Mutating a minibinder against an ASCH domain protein

The starting design is a 69-residue helical minibinder, modelled with its first and second helices against an ASCH domain-containing protein from an Elusimicrobiota bacterium. Nothing here comes from the lab: every structure and every outcome is a computed prediction.

Target sequence, possibly one domain of the protein: MSASPLRPYRIGWYGDDGLGERLIQSVLSGRKTATAAPSYDPQEGAEGELLSLVDKGGKARGTLRITAVEFRPFSSFDEALAAKLGAPLADIKAMTSFANSRPIGPDEEMRVTYFELVP

Starting binder sequence: SEELNEIKEELARKVNAAFEKILEENPALYKRLEPKFTSAFKLLKKGDAESLEEAEEILEMIVEAFEAQ

Here is the predicted structure of the unmutated complex.
């Protein structure tokens, strides 16, 4: 069987006026190596999976390999994880509620997806 | 614009700080204010100037309610 096109994986889709593009650039530079969402978020990836990184408009921007997936409460987020998410912890906390259009509290179960850019 | 993004990010930090503080210090008040927090975060995501002005007004109401305790 021939290979299928890679499944899209969207990062930065909540930002207008360049916020989403900043996140995309952070991934492309290697600074952002993880993303987080509430555990119910439908966009999943499996360890080892290759995915097409797409921006808000659906344009392919690169290829990601998922390196790990974990679930943890939002209260367990620390500065080490925040660095992989691409911003200081306080900004990650503000952006998480903002991106999900609701307050995300300490008990929220979060899915953290780790990845690397494939050359 | 870049100026609008900076206003959005700063306001998001203020709203989130209020959320965390009120949830920790007065959970009953937080429950009464939760619809206002949700509205503020929705307006922040929408992000045009009118929406950000409205979100700031909501934050002012939230802070006033908290300080009235």
């Amino acid at each position: 069987m021939s290979a299928s096109p890679l499944r899209p994986y969207r990062i930065g889709w909540y930002g207008d006026d360049g916020l989403g593009e900043r996140l995309i650039q952070s991934v492309l530079s290697g600074r952002k190596t993880a993303t987080a969402a509430p555990s119910y978020d439908p966009q999943e990836g499996a360890e080892g999976e290759l995915l097409s990184l797409v921006d808000k408009g659906g344009k392919a921007r690169g290829t990601l390999r998922i390196t790990a997936v974990e679930f943890r409460p939002f209260s367990s987020f620390d500065e080490a994880l925040a660095a992989k998410l691409g911003a200081p912890l306080a900004d990650i906390k503000a952006m998480t509620s903002f991106a999900n259009s609701r307050p995300i509290g300490p008990d929220e179960e979060m899915r953290v997806t780790y990845f690397e850019l494939v050359p | 614009s870049e100026e609008l993004n900076e206003i959005k990010e700063e306001l998001a930090r203020k709203v989130n700080a209020a959320f965390e503080k009120i949830l920790e210090e007065n959970p009953a008040l937080y429950k009464r204010l939760e619809p206002k927090f949700t509205s503020a975060f929705k307006l922040l995501k929408k992000g045009d100037a009118e929406s950000l002005e409205e979100a700031e007004e909501i934050l002012e109401m939230i802070v006033e309610a908290f300080e009235a305790q």

On the binder's first helix, N5, K8 and E9 rest against target L19, with K8 also reaching F98. Binder E9 and R13 form salt bridges with target R22 and D91. Farther along, binder N16 meets target A94, while binder F19 and L23 lie along the target loop from P103 to P106. On the second helix, F41 covers target S97, F98 and S101 to P103. Binder K42 touches target S101, binder L44 touches target F98, and binder K45 lies against target Y14 and F98 while hydrogen bonding to the backbone of A99.

Each design below carries one new binder mutation and is compared with the working design, the best one up to that point.

1. What does T38→A do on the second helix? It is predicted to impair binding. Both threonine and alanine only graze target S101 and P103. Elsewhere, binder K42 leaves target S101 and binder K8 gains a salt bridge with target D16. These small shifts do not clearly explain the decline, and T38 stays.

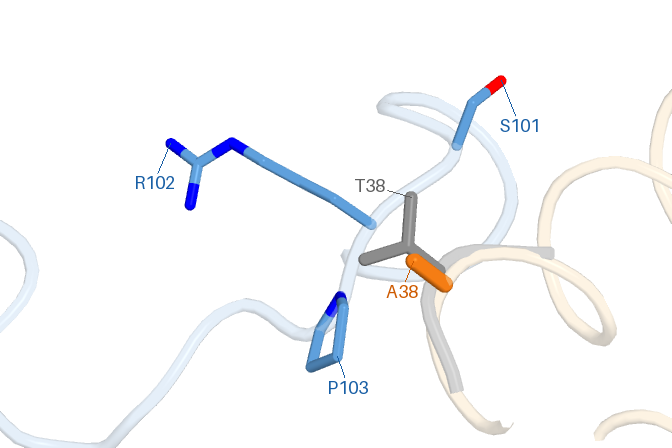
T38→A near target S101, R102 and P103, with the old side chain gray, the new one orange and target residues blue. In every panel, a dashed line is a polar contact in that particular model; some don't hold up in repeat predictions, and the text doesn't count them.

2. How does the neighboring F37→H fare? It is a far poorer predicted binder. F37 only brushes target P103, yet with histidine the complex cannot be placed reliably. The phenylalanine may support the binder's own fold, though the contacts cannot show that.

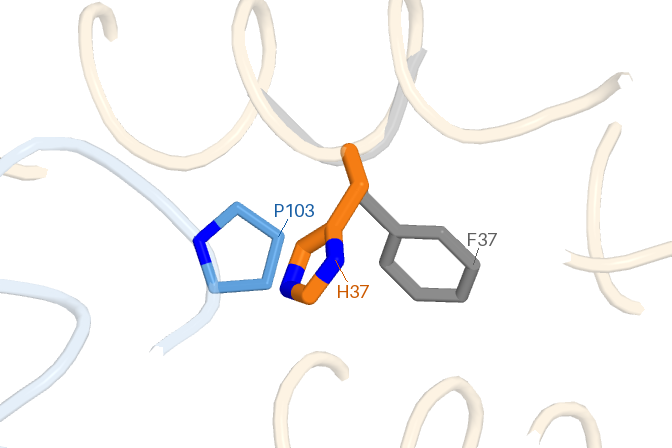
F37→H near target P103, with the variant laid onto the earlier pose.

3. What follows from F19→K on the first helix? Predicted binding is greatly reduced. The phenylalanine lies against target P103, I104 and G105. With lysine the binder adopts a different pose, in which the new positive charge is close to target R102. Lost packing and charge repulsion may both contribute.

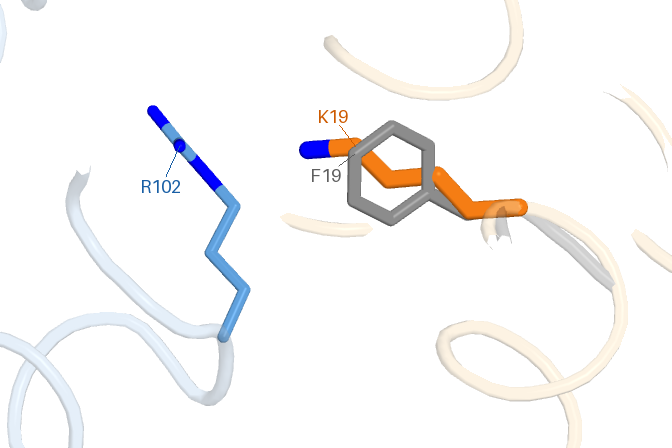
F19→K near target R102, with the old binder laid onto the new pose.

4. And F41→W, on the second helix? This is a better predicted binder and becomes the working design. Tryptophan keeps the phenylalanine's contacts with target S97, F98, S101, R102 and P103, and extends to A94. Binder E20 also gains a salt bridge with target K93, while binder K42 leaves target S101. The larger ring probably covers this helix-to-loop junction more fully.

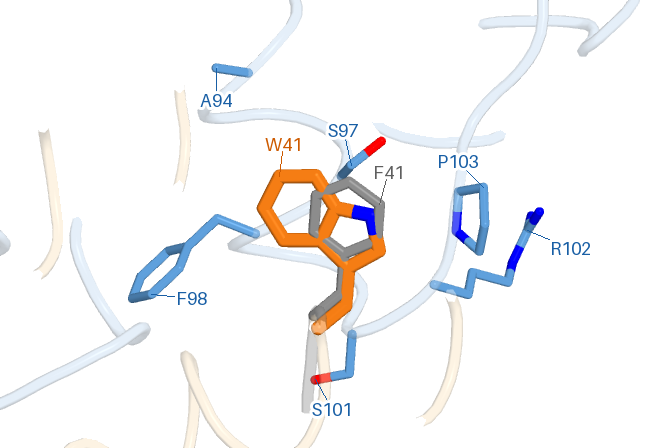
F41→W among target A94, S97, F98 and S101 to P103.

5. Does E2→N, near the binder's N-terminus, make a difference? Predicted binding is essentially unchanged. The glutamate has a salt bridge with target R22, whereas asparagine makes no lasting contact. An ion pair at the exposed end of a helix may be worth little, since water competes for both charges. E2 is retained.

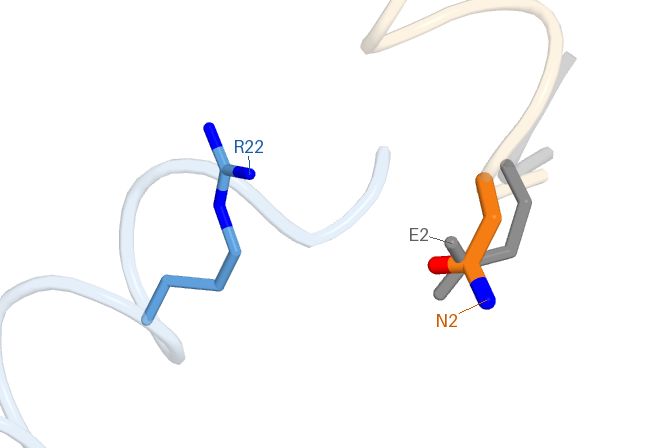
E2→N beside target R22.

6. What comes of K45→R, which keeps the charge? It is predicted to improve binding, and joins W41 in the working design. Like lysine, arginine lies against target Y14 and F98 and hydrogen bonds to the A99 backbone. It adds packing and a hydrogen bond with target S101, although binder E9 slips off target L19. Its flat, branched tip has more hydrogen bond donors, which likely suits a site offering both aromatic rings and oxygen atoms.

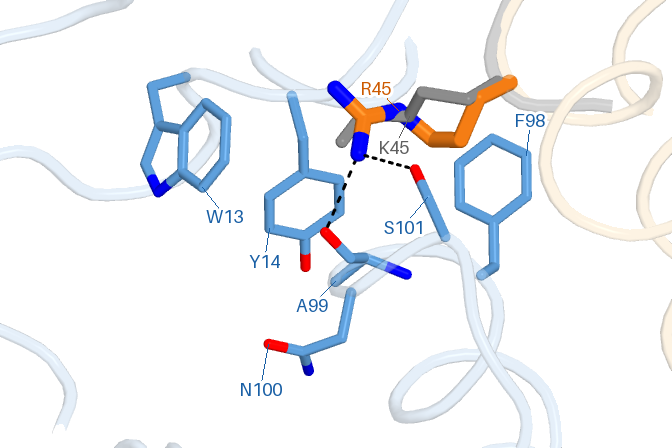
K45→R among target W13, Y14 and F98 to S101.

7. What about reversing a charge with K42→D? The design scores far below the working design. By now K42 only skims target S101, but with aspartate no dependable pose emerges. So faint a contact does not explain the drop. Aspartate is a poor helix former, which could play a part.

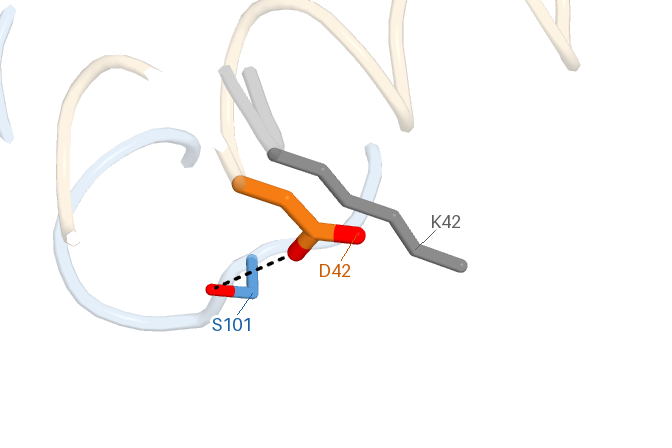
K42→D beside target S101.

8. How does R45→W turn out? It is predicted to impair binding severely. Arginine packs against target Y14, F98 and S101 and hydrogen bonds to A99 and S101, while the tryptophan design has no trustworthy pose to inspect. A rigid, bulky ring may be unable to follow the path of a long, flexible side chain.

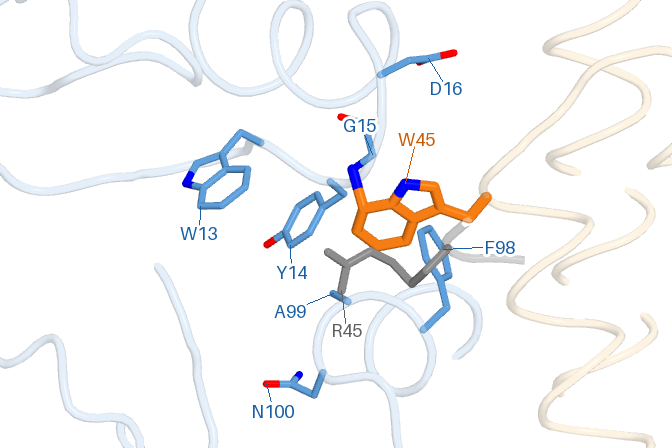
R45→W near target W13 to D16 and F98 to N100.

9. And R45→L at the same position? Predicted binding is reduced. Leucine still touches target Y14 and F98, but loses the A99 hydrogen bond and all contact with S101. The salt bridge from binder E20 to target K93 also goes. Together, lysine, arginine, tryptophan and leucine suggest that this site favors a long side chain with a positive, hydrogen bonding tip. R45 stays.

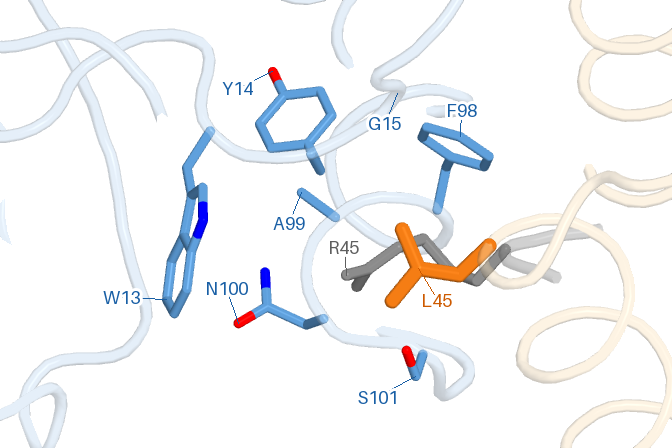
R45→L among target W13 to G15 and F98 to S101.

10. What happens with a smaller ring, W41→H? The result is a much poorer predicted binder. Histidine keeps the tryptophan's partners except target A94, but other contacts disappear across the interface: binder N5 with the target D17 backbone, binder L23 with target P106, and binder R45 with target Y14. The ring may seat the whole binder less well.

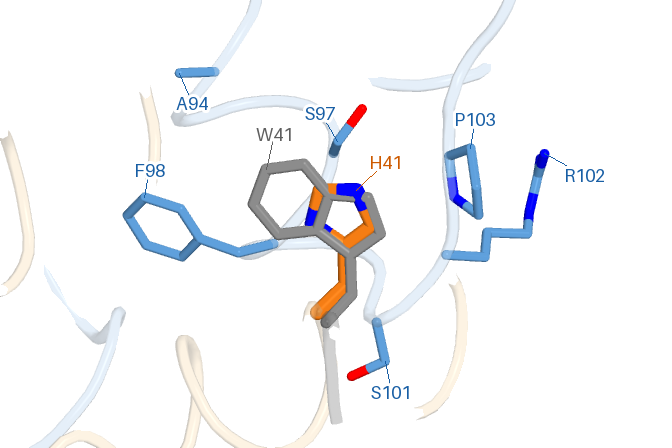
W41→H among target A94, S97, F98 and S101 to P103.

11. Does N5→T change anything on the first helix? The design scores about level with the working design. Threonine preserves the asparagine's hydrogen bond to the target D17 backbone, though not its packing against that residue. Either small polar side chain seems adequate, and N5 is kept.

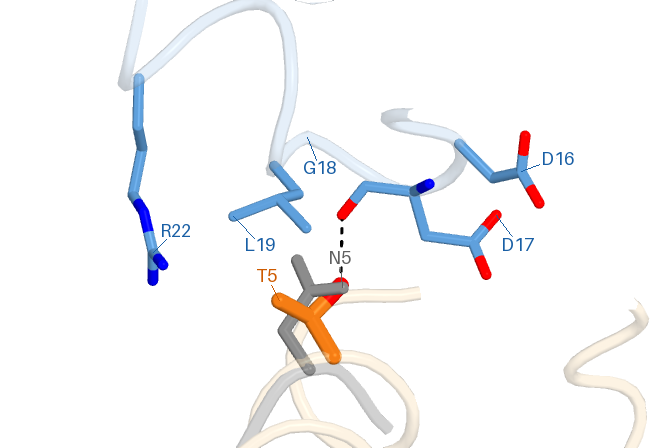
N5→T near target D16 to L19 and R22.

12. Where does W41→I lead? Predicted binding is sharply reduced. Isoleucine holds on to target S97 and S101 to P103 but loses A94 and F98, and binder R45 no longer packs against target Y14 or S101. Being hydrophobic is apparently not enough here. The branched shape may fit poorly beside target F98.

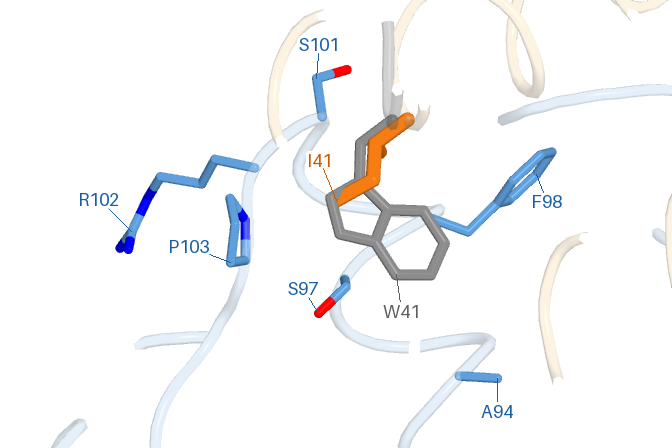
W41→I among target A94, S97, F98 and S101 to P103.

13. What is the effect of A12→V on the first helix? Predicted binding stays about the same. Alanine hardly reaches target A94, while valine packs against both A94 and F98. However, binder W41 loses target A94, and binder N16 and E20 both lose target K93. The new contacts seem to be traded for old ones, and A12 remains.

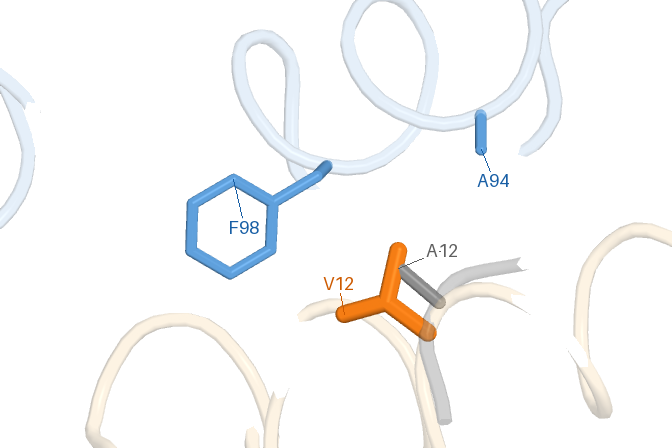
A12→V beside target A94 and F98.

14. How does W41→N compare? Predicted binding is roughly unchanged. Asparagine gives up target A94 and P103 but keeps S97, F98, S101 and R102, and hydrogen bonds to the F98 backbone. Binder A12, F37 and K42 gain packing with target F98, P103 and S101 respectively, while binder R45 loses its packing on S101. The new bond and closer neighbors may make up for the missing ring, so size alone does not govern this position. W41 stays.

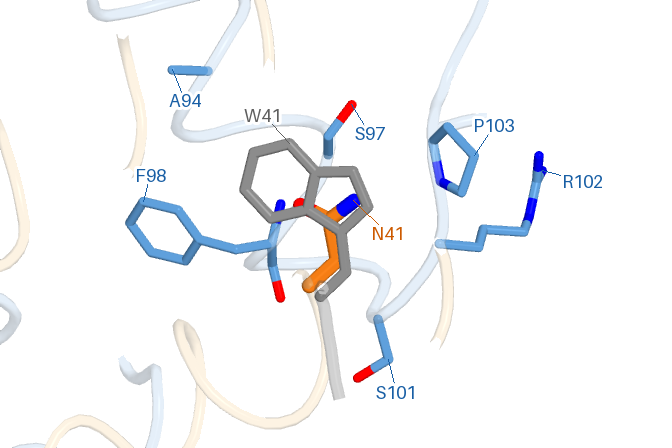
W41→N among target A94, S97, F98 and S101 to P103.

15. What does S1→Y do at the very start of the chain? It makes a poorer predicted binder. The serine's backbone hydrogen bonds to target D17, whereas tyrosine finds no stable contact. Because that bond comes from the backbone, the effect is probably indirect, with the bulky side chain shifting the chain end.

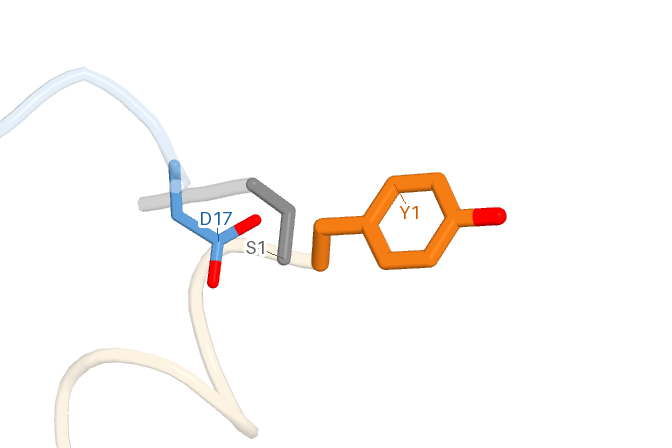
S1→Y beside target D17.

16. What if R13→Q removes a charge from the first helix? Predicted binding is about as before. The salt bridge with target D91 becomes a hydrogen bond to the same residue, and binder N16 loses its packing against target K93. A neutral donor appears to serve D91 about as well as a charged one. R13 is retained.

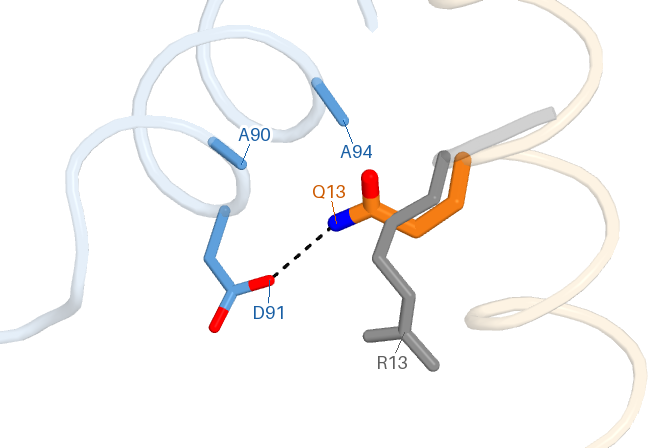
R13→Q near target A90, D91 and A94.

17. How does N16→G fare, one turn along the helix? It scores below the working design. Asparagine sits against target K93 and A94, while glycine scarcely touches A94. The binder's K8 salt bridge moves from target D17 to D16, and its E9 and A12 pick up target L19 and M95. Meanwhile its N5 loses the hydrogen bond to target D17, and its E20 loses target K93. Glycine may leave a gap and loosen the helix.

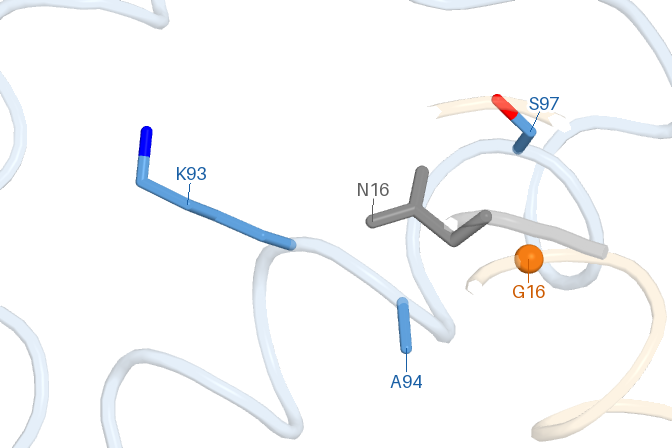
N16→G near target K93, A94 and S97.

18. And a large side chain there, N16→F? It is predicted to impair binding heavily. Phenylalanine keeps target K93 and A94 and adds target F74, so the contacts alone do not account for the loss. The ring may crowd the site or put nonpolar bulk where a polar group fits better. N16 stays.

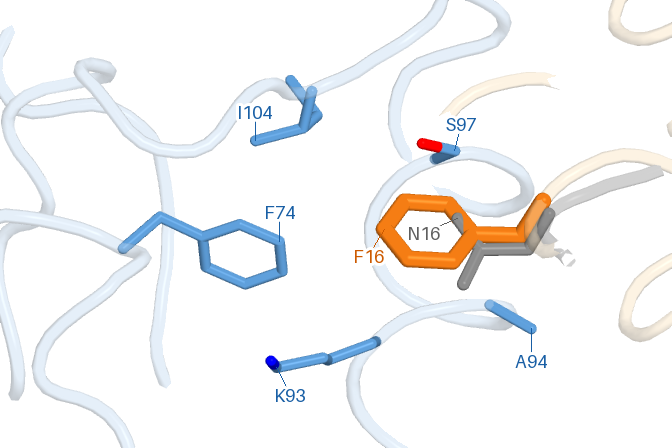
N16→F among target F74, K93, A94, S97 and I104.

19. What results from F19→Q? Predicted binding is improved, and the mutation enters the working design. Phenylalanine only packs along target P103 to G105. Glutamine keeps P103 and forms hydrogen bonds to target S97 and the I104 backbone, while binder F37 settles against target P103. A neutral amide can probably satisfy these polar groups without the repulsion that lysine may meet near target R102.

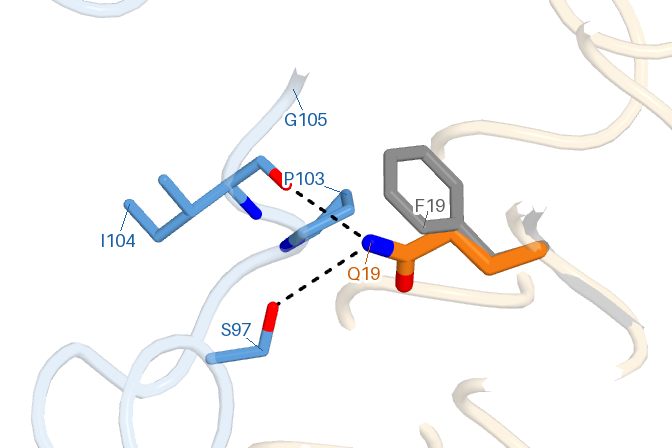
F19→Q near target S97 and P103 to G105.

The best design overall carries F41→W, K45→R and F19→Q. It is a far better predicted binder than the starting design, and its interface is modelled with confidence.

Final binder sequence: SEELNEIKEELARKVNAAQEKILEENPALYKRLEPKFTSAWKLLRKGDAESLEEAEEILEMIVEAFEAQ

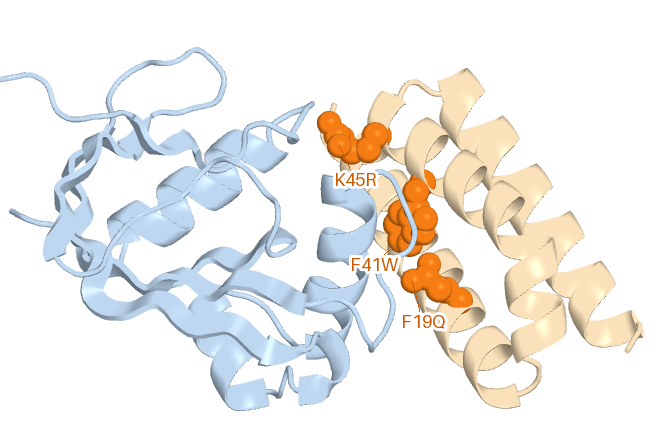
The final complex, with the target pale blue, the binder pale orange and the side chains that differ from the start as orange spheres.

What, then, does this target want from a binder? The predictions favor an interface built around target S97 to I104, carried by binder positions 41, 45 and 19. At 41 they favor tryptophan, spanning target A94 to P103, or an asparagine that bonds to the F98 backbone, and disfavor histidine and isoleucine. At 45 they favor arginine, which lies against target W13, Y14 and F98 and bonds to A99 and S101. Lysine does less well, leucine falls short, and tryptophan fares very poorly. At 19 they favor neutral, hydrogen bonding glutamine over phenylalanine, and strongly disfavor lysine.

Around that core, the predictions favor keeping the modest, polar N16 on the binder over glycine or phenylalanine, and S1 over tyrosine. Binder F37, T38 and K42 also appear worth keeping, since the replacements tried reduce predicted binding even though these residues touch the target only lightly when tested. Binder positions 2, 5, 12 and 13 tolerate the mild changes tried, which suggests that an outlying salt bridge or a little extra packing counts for less than a well-matched side chain at the center.